# A nanobody against a Chelatococcus DUF6894 protein

A lone cysteine, set just after a pair of aspartates in a loop, marks the binding site on this DUF6894 domain-containing protein from Chelatococcus. Nearby, strands and a helix supply hydrophobic side chains, and another loop carries two tryptophans. The binder is a 123-residue nanobody (VHH), numbered sequentially along its chain rather than by an antibody scheme.

Target: MRYYFHLSTGREIVLDDCGLERSDLDEVRIEVMQAIEELRDENPFANWDGWRFDVTDATGSRLFSVFLTTPLH

Starting nanobody: QVQLQESGGGLVQAGSSLRLACAATGSSFFVLFFGWYRQAPGKQRGMVAIINFLGGADYADSVKGRFTISRDNAKNTVYLQMNSLKPEDTATYYCHAGPIILTPEGNYLEDYWGQGTQVTVSS

Predicted complex (target, then binder):
Amino acid sequence: MRYYFHLSTGREIVLDDCGLERSDLDEVRIEVMQAIEELRDENPFANWDGWRFDVTDATGSRLFSVFLTTPLH
Amino acid sequence: QVQLQESGGGLVQAGSSLRLACAATGSSFFVLFFGWYRQAPGKQRGMVAIINFLGGADYADSVKGRFTISRDNAKNTVYLQMNSLKPEDTATYYCHAGPIILTPEGNYLEDYWGQGTQVTVSS
């Protein structure tokens, strides 16, 4: 199944026109969390309030969302 | 304040392979999408391949199965492996990074283009 990773900043929406083919939504959740970790590591003092990824299927139906402020282990 | 530097272009015979690279440099940035675009003389610049931050890619129909885009996030570098090159692939190839998230004083979205690298495929 192909998943799409749209970014919302509160001011702008960045649509993912590429998507990513994966067989398992749990795998997708892990990859999104790892990407958020990388983003936050690049600037640990940045304010991510209101920034989130919205993960959709090919029809645009939202499967889940993750705020960039999400606590990470 | 991000710069893109392309490399790997050249003159090759049809059927050959080339690998383009484009490195993004700067401070405090994250690249959501890399892309390769090409422009032949007298034509509009067109998408060749794009890749999202998780490695998902899409291609122009004319290059599917022959070209592969990839990225190394640790190096902020995108690659284009071009196999089975044809004379029709002759063009200036441009790296695009965008949107890039710039974070040092506030979170911004910006796009950047490389200066281009020539690929010439002779029959």
């Amino acid at each position: 199944m192909r998943y799409y990773f749209h970014l919302s900043t509160g001011r702008e929406i960045v649509l993912d026109d590429c998507g990513l083919e994966r067989s398992d939504l749990d795998e997708v959740r892990i990859e999104v969390m790892q990407a958020i970790e990388e983003l936050r590591d690049e600037n640990p003092f940045a304010n991510w309030d209101g920034w989130r990824f919205d993960v959709t299927d090919a029809t645009g139906s939202r499967l889940f969302s993750v705020f960039l402020t999400t606590p990470l282990h | 304040q991000v710069q893109l530097q392309e490399s790997g272009g050249g003159l090759v015979q049809a059927g050959s392979s080339l690998r383009l690279a484009c490195a993004a440099t700067g401070s405090s940035f994250f690249v959501l999408f890399f892309g390769w675009y090409r422009q032949a003389p007298g034509k509009q610049r067109g998408m060749v391949a794009i890749i999202n931050f998780l490695g998902g890619a899409d291609y122009a129909d004319s290059v599917k199965g022959r070209f592969t885009i990839s990225r190394d996030n640790a190096k902020n570098t995108v690659y284009l492996q071009m196999n089975s090159l044809k004379p029709e692939d002759t063009a200036t190839y441009y790296c695009h990074a965008g949107p890039i998230i710039l974070t040092p004083e506030g979170n911004y979205l910006e796009d950047y283009w490389g200066q281009g690298t020539q690929v010439t495929v002779s029959s």

All structures and effects described here come from a structural model and, however plausible, remain untested by experiment.

At the outset, the nanobody's CDR2 lies against target Cys18 and Phe5, CDR1 reaches target Leu39 in the helix, and CDR3 meets target Trp48 and Trp51. Each mutant is compared with the parent sequence, the best design so far, and its mutations are carried forward only if it replaces that parent.

## S28W+F30P+G55S

In CDR1, Phe30 rests on target Glu38 and Leu39, and Ser28 grazes Glu42; Gly55 of CDR2 skims target Leu20. The predicted effect is strongly negative. Pro30 meets target Leu39 and Asn43, while the other new residues make only glancing contact. CDR3 loses interactions with target Asn43 and Trp48, suggesting that the disturbance spreads between loops.

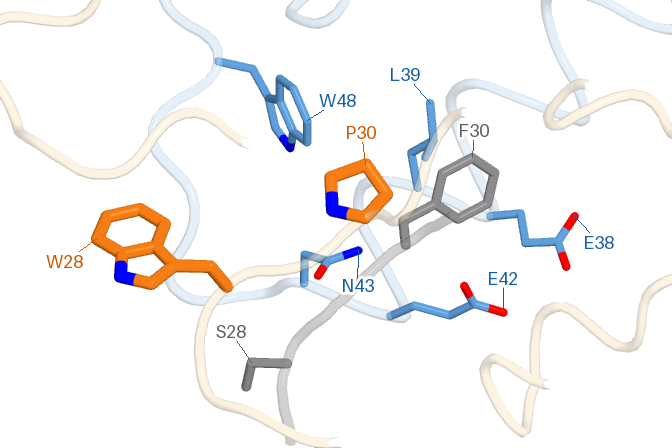
F30P and S28W near target Glu38, Leu39 and Asn43, with old side chains gray, new ones orange and target residues blue. Here and below, any dashes link polar atoms that lie close in one sampled model; some don't hold up in repeat predictions, and the text doesn't count them.

## N52I+N107W

Asn52 of CDR2 hydrogen-bonds to target Asp16 and the Gly19 backbone. Asn107 of CDR3 bonds to the target's Asn47 backbone and lies against Trp48 and Trp51. The mutant is predicted to weaken binding severely, and the model finds no reliable placement for it. Lost hydrogen bonds or added bulk could be responsible.

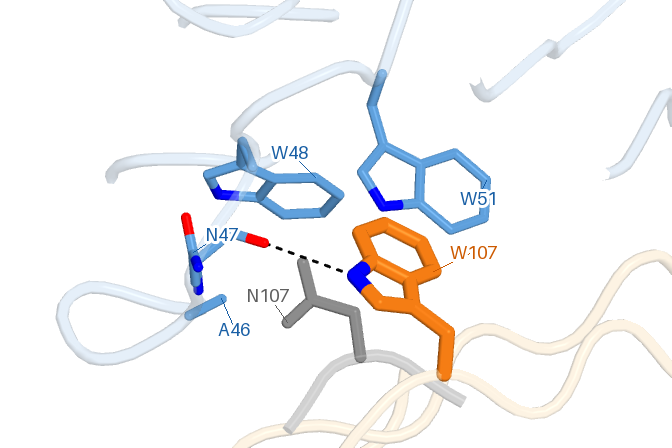
N107W beside target Asn47, Trp48 and Trp51.

## F29K+L54V+T103H

Phe29 of CDR1 brushes target Glu42, and Leu54 of CDR2 contacts target Phe5, Leu20 and Glu31. Thr103 of CDR3 hydrogen-bonds to target Asn43 and touches Ala46 and Trp48. Predicted binding weakens. Lys29 and Val54 keep their neighbors, but His103 retains only packing against Asn43. That loss may matter, as may valine's shorter reach.

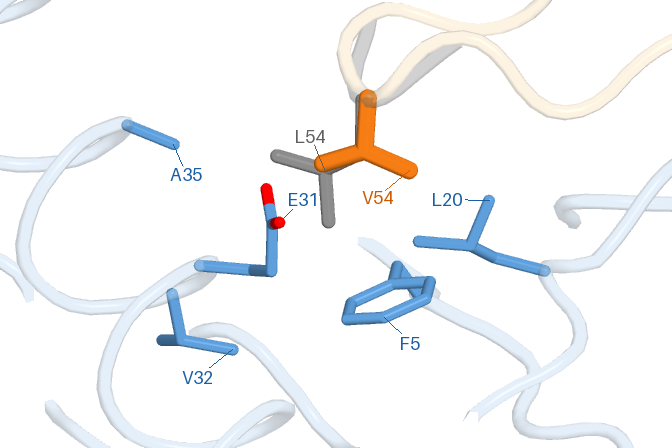
L54V among target Phe5, Leu20 and Glu31.

## N52G+P99I+I101F

Asn52 bonds to the target's cysteine loop, while in CDR3 Pro99 touches target Val14 and Ile101 lies on Trp48 and Trp51. The predicted effect is negative. The nanobody shifts, Gly52 hardly reaches target Cys18, and neither new CDR3 residue holds a contact. Removing the asparagine's hydrogen bonds plausibly loosens CDR2, though the CDR3 mutations may contribute.

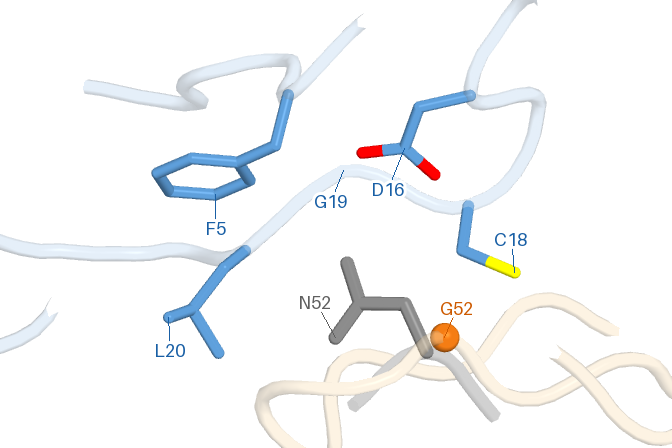
N52G near target Asp16, Cys18 and Gly19.

## F30W+A57T

Phe30 sits on the target helix at Glu38 and Leu39, and the backbone of Ala57 in CDR2 hydrogen-bonds to target Arg2. This pair is predicted to strengthen binding and becomes the parent sequence. Trp30 rests on Leu39, and Thr57 preserves the backbone bond. Nearby, binder Leu32 gains target Phe53 and binder Phe33 gains Val14, although some contacts elsewhere lapse. The larger ring may seat CDR1 better, but its effect cannot be separated from the threonine's.

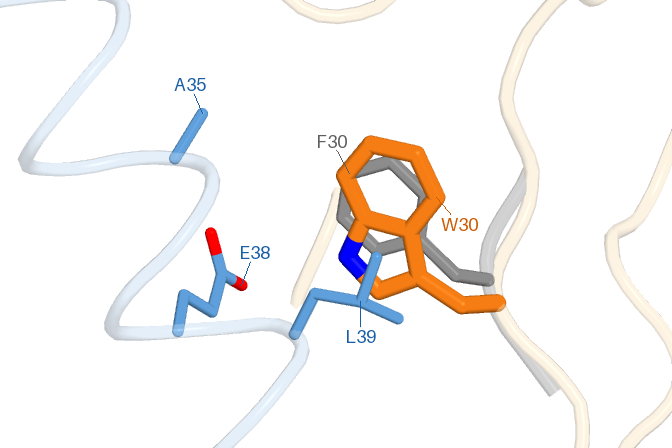
F30W against target Ala35, Glu38 and Leu39.

## L32P+F33Q+N107V

In CDR1, Leu32 contacts target Leu7, Val14 and Phe53, and Phe33 covers target Val14, Asp16 and Cys18. Asn107 bonds to the target's Asn47 backbone beside the tryptophans. The predicted effect is positive, and all three mutations enter the parent sequence.

Gln33 hydrogen-bonds to both the side chain and backbone of target Asp17 while still touching Cys18. Pro32 only grazes target Val14, Val107 stays on the tryptophans, and binder Trp30 now reaches target Trp48. An amide probably suits the acidic loop better than a phenyl ring, though the three mutations share the credit.

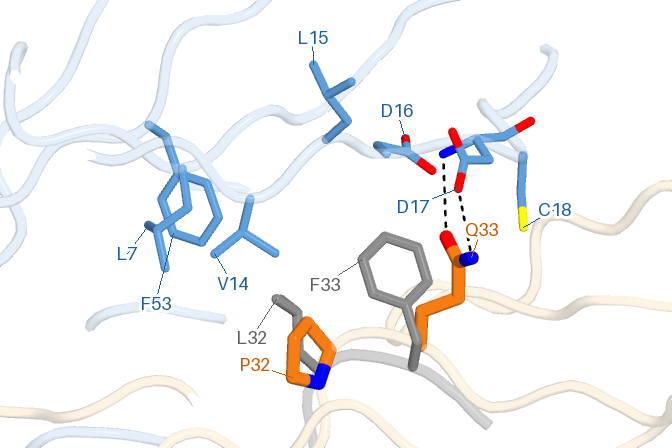
F33Q and L32P near target Val14, Asp16, Asp17 and Cys18.

## P32E+I50L

Pro32 skims target Val14, and Ile50 of CDR2 lies against target Asp17 and Cys18. The mutant is predicted to weaken binding. Glu32 presses on Val14, while Leu50 keeps Asp17 but loses Cys18. Uncovering the cysteine may be costly, as may placing a carboxylate against a hydrophobic side chain near an acidic loop.

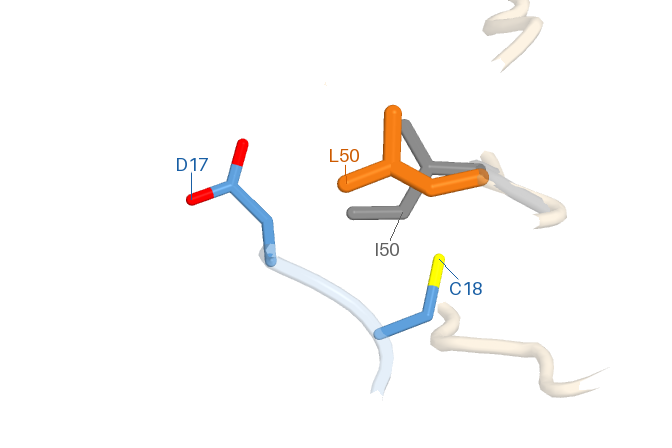
I50L beside target Asp17 and Cys18.

## W30F+Q33M

Trp30 spans target Leu39 and Trp48, and Gln33 hydrogen-bonds to target Asp17. Here the predicted effect is negative. Phe30 reaches only Leu39, and Met33 touches target Asp17 and Cys18 without hydrogen bonding. Methionine is close to glutamine in size, so polarity may be what position 33 lacks; the smaller ring at 30 is another candidate.

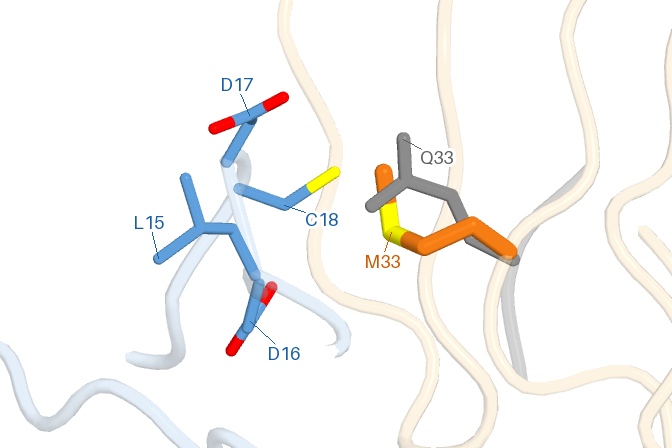
Q33M beside target Asp16, Asp17 and Cys18.

## D58N+G98D+L109Y

Asp58 of CDR2 lightly touches target Asp17. In CDR3, Gly98 has no lasting contact, and Leu109 lies on target Val14 and Trp51. Predicted binding is essentially unchanged, so the parent sequence stays. Asn58 bonds to the Asp17 backbone, Asp98 grazes Val14, and Tyr109 keeps Val14 but loses Trp51. Gains and losses may cancel.

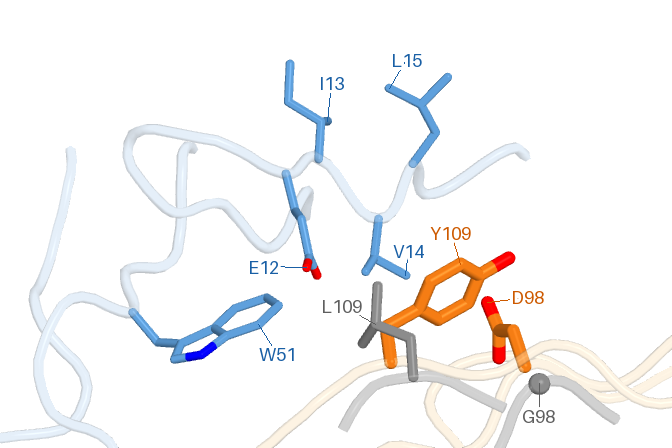
L109Y and G98D near target Glu12, Val14 and Trp51.

## I100T+L102E+G106Q

Within CDR3, Ile100 touches target Trp48, Leu102 nestles against Asn43, Ala46 and Trp48, and Gly106 brushes Asn47. Together the mutations are predicted to weaken binding. None of the new residues holds a contact, and binder Thr103 and Pro104 lose their backbone bonds to target Asn47. Polar side chains are probably poor partners for the indole face of Trp48.

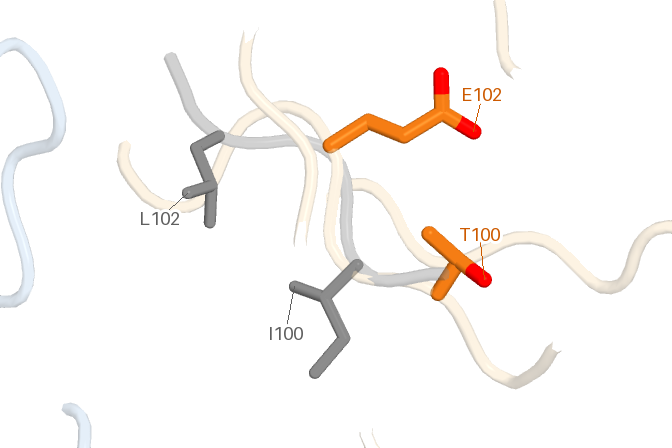
L102E and I100T, with the old binder laid onto the new pose and no target residue close enough to draw.

## D58N+T103G

Asp58 skims target Asp17, and Thr103 forms a backbone-to-backbone hydrogen bond with target Asn47. The predicted effect is neutral. Asn58 again bonds to the Asp17 backbone without evident benefit. Gly103 keeps the Asn47 bond, which suggests that the threonine side chain is dispensable in this parent.

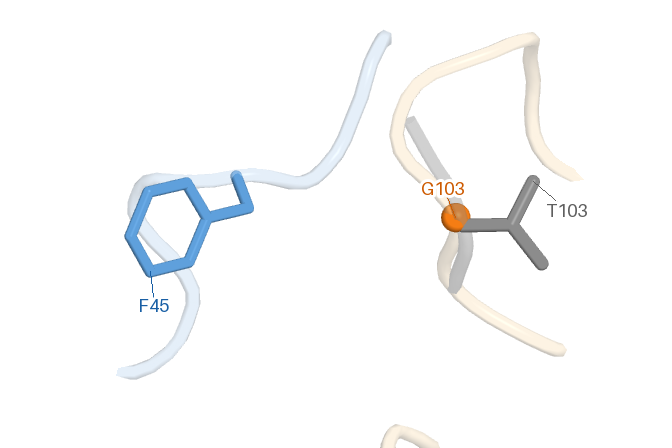
T103G near target Phe45.

## S28N+Y108E

Ser28 now lies against target Phe45, whereas Tyr108 of CDR3 has no persistent partner. The model predicts little change in binding. Asn28 keeps the Phe45 contact and Glu108 stays clear of the target, so the interface apparently tolerates both.

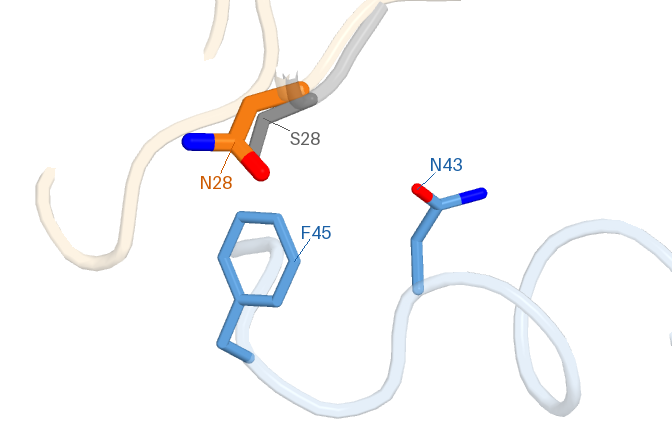
S28N beside target Asn43 and Phe45.

## F53Y+L54I+L109I

The binder's Phe53, in CDR2, sits among target Phe5, Ala35 and the target's own Phe53. Leu54 contacts target Phe5 and Leu20, and Leu109 contacts target Val14 and Trp51. The predicted effect is strongly negative. Both isoleucines keep their partners, but Tyr53 gives up the hydrophobic cluster and hydrogen-bonds to target Glu38. The hydroxyl may be unwelcome in that cluster, and the altered branching at 54 may add to the cost.

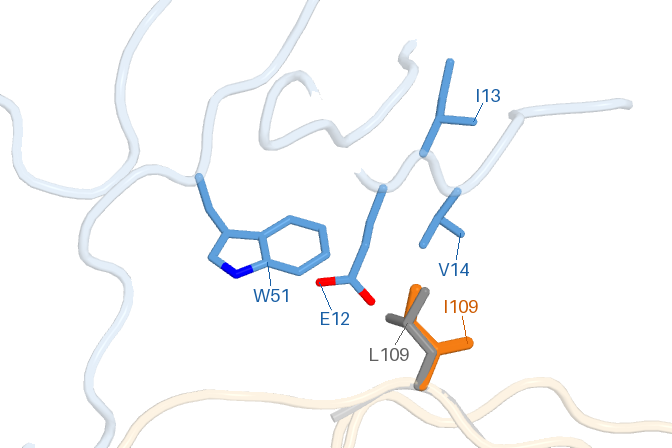
L109I near target Val14 and Trp51.

## I100L+L109Y

Ile100 rests on target Trp48, and Leu109 on target Val14 and Trp51. This combination is predicted to weaken binding. Leu100 moves to Val14 and Trp51, while Tyr109 turns toward target Glu12 and hydrogen-bonds to Thr9. In CDR1, Trp30 loses Trp48 and Gln33 loses its bonds to target Asp17. Since L109Y appeared earlier without net cost, the trouble may lie in this joint rearrangement.

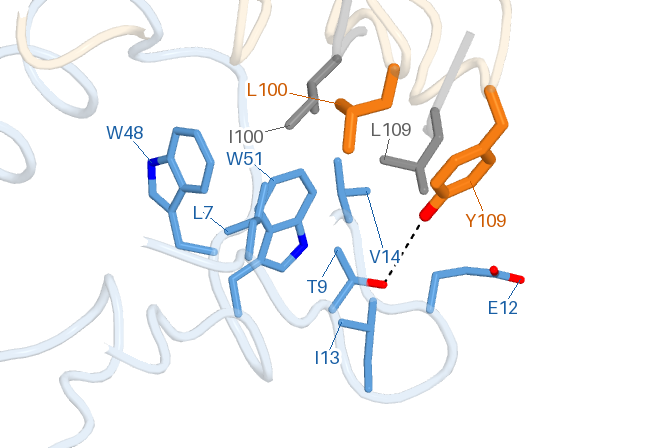
L109Y and I100L near target Thr9, Glu12, Val14 and Trp51.

## I100L+T103G

Ile100 contacts target Trp48, and the Thr103 backbone pairs with target Asn47. Predicted binding stays about level. Leu100 touches both target tryptophans and Gly103 preserves the backbone bond, although binder Trp30 loses Trp48. Leucine thus seems acceptable at 100 when Leu109 is retained.

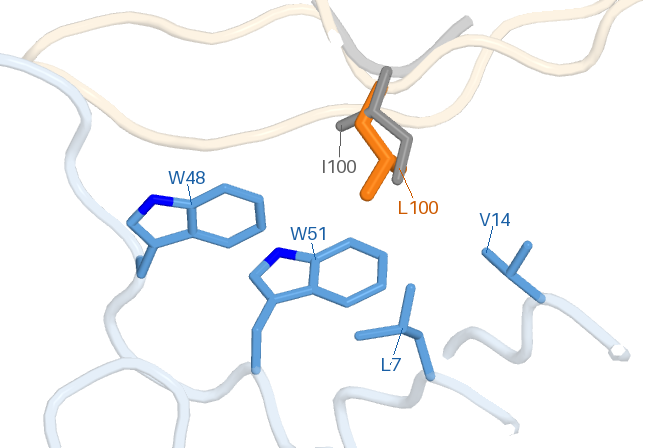
I100L among target Val14, Trp48 and Trp51.

## T103G+G106P+V107N

Thr103 bonds to target Asn47, Gly106 brushes the same residue, and Val107 covers target Trp48 and Trp51. The predicted effect is negligible. Pro106 settles against target Ala46 and both tryptophans as Asn107 recedes. The Gly103 backbone bonds to target Asn43, and binder Pro104 pairs with the Asn47 backbone. Proline appears to take over valine's hydrophobic role.

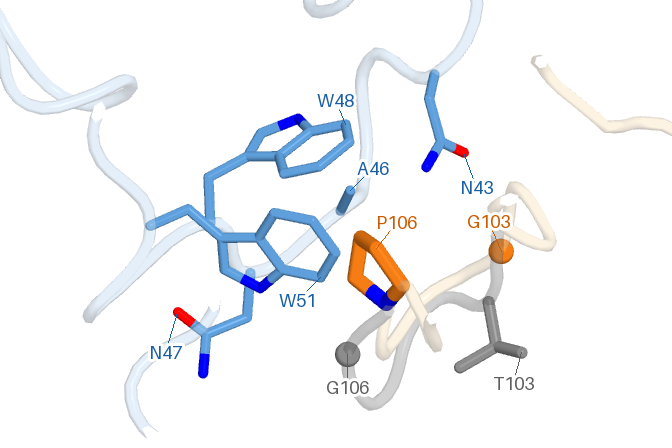
G106P and T103G near target Asn43, Ala46, Trp48 and Trp51, with the old binder laid onto the new pose.

## W30M+G56L+P104Y

Trp30 bridges target Leu39 and Trp48, and Gly56 of CDR2 skims target Cys18, Gly19 and Leu20. Pro104 of CDR3 lies on target Phe45, its backbone bonded to Asn47. The mutant is predicted to weaken binding drastically and has no trustworthy bound position. Leucine may crowd the space at 56, but with all three loops altered, the cause remains open.

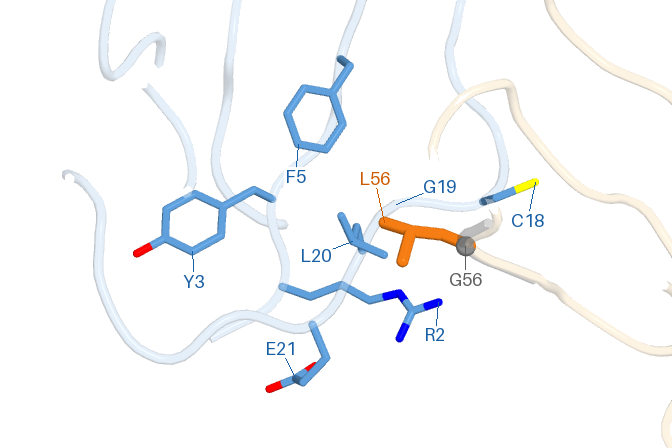
G56L near target Cys18, Gly19 and Leu20, with the mutant laid onto the parent's pose.

## Q33W+T103V

Gln33 bonds to target Asp17 and touches Cys18, while Thr103 pairs with the target's Asn47 backbone. A negative effect is predicted. Trp33 only grazes target Val14 and Leu15, and neither Val103 nor binder Pro104 bonds to Asn47. Hydrogen bonds thus disappear from two separate patches, either of which could explain the decline.

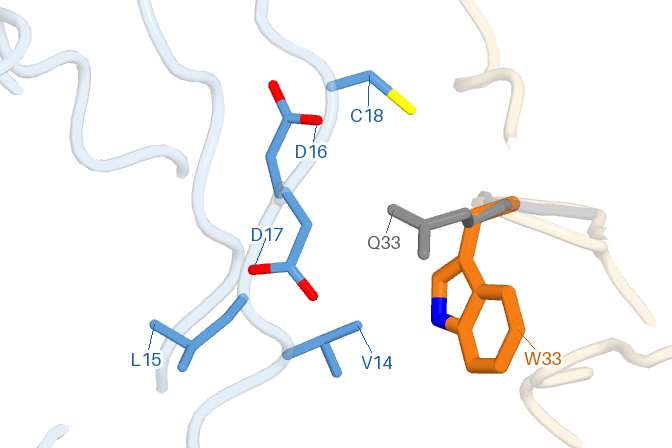
Q33W near target Val14, Leu15, Asp17 and Cys18.

## L54I+I100E+G106S

Leu54 contacts target Phe5 and Leu20, Ile100 rests on target Trp48, and Gly106 skims Asn47. These mutations are predicted to weaken binding greatly. Ile54 adds target Glu31 and Val32, but Glu100 and Ser106 find no stable partner. Binder Trp30 loses Trp48, and Gln33 loses its Asp17 bonds. A charge beside the target's tryptophans is a likely liability, though every mutant that replaces Leu54 also fares poorly.

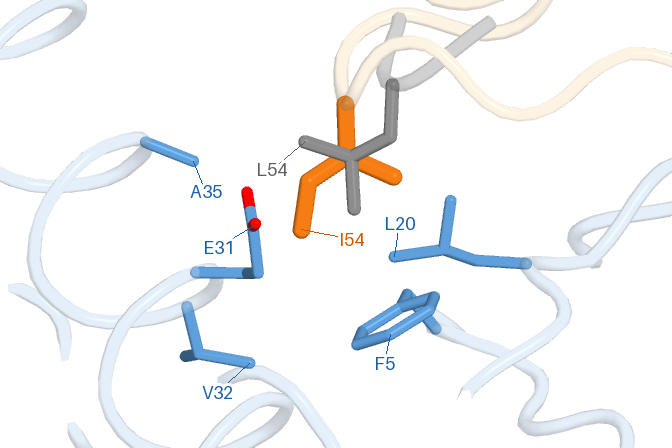
L54I among target Phe5, Leu20, Glu31 and Val32.

## What the target asks of a binder

The best design overall carries F30W+L32P+F33Q+A57T+N107V. Its interface is modelled with confidence, and it is predicted to bind more strongly than the starting nanobody.

Final nanobody: QVQLQESGGGLVQAGSSLRLACAATGSSFWVPQFGWYRQAPGKQRGMVAIINFLGGTDYADSVKGRFTISRDNAKNTVYLQMNSLKPEDTATYYCHAGPIILTPEGVYLEDYWGQGTQVTVSS

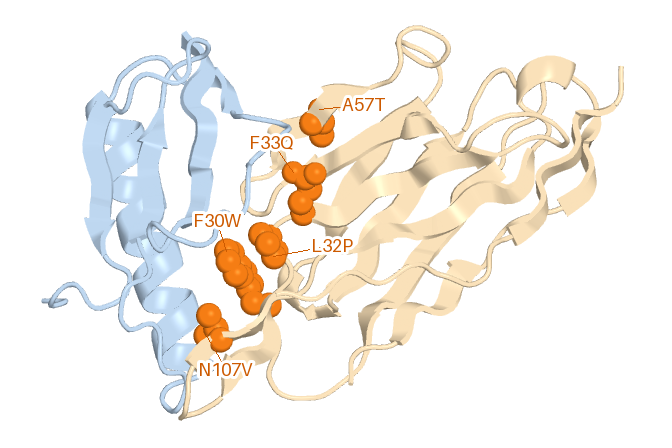
The final complex, with the target pale blue, the binder pale orange and side chains that differ from the start shown as orange spheres.

At the target's cysteine loop, the predictions favor amides: binder Gln33 for target Asp17, and binder Asn52 for target Asp16 and the Gly19 backbone, with binder Ile50 covering Cys18. At the hydrophobic patch around target Phe5, they favor the binder's Phe53 and Leu54. A large aromatic residue, binder Trp30, links target Leu39 to Trp48.

Around target Trp48 and Trp51, the predictions favor aliphatic side chains at binder positions 100, 102 and 109, along with Val107 or a proline at 106. The CDR3 backbone should stay able to bond to target Asn47. Positions 58 and 108 accept the mutations tried, as does 28 with asparagine and 103 with glycine.

The predictions disfavor losing the amides at 33 and 52, a hydroxyl on the ring at 53, β-branched residues at 54, and polar or acidic residues at 100 and 102. Because the mutations were all tested in combination, these preferences are inferences rather than isolated effects.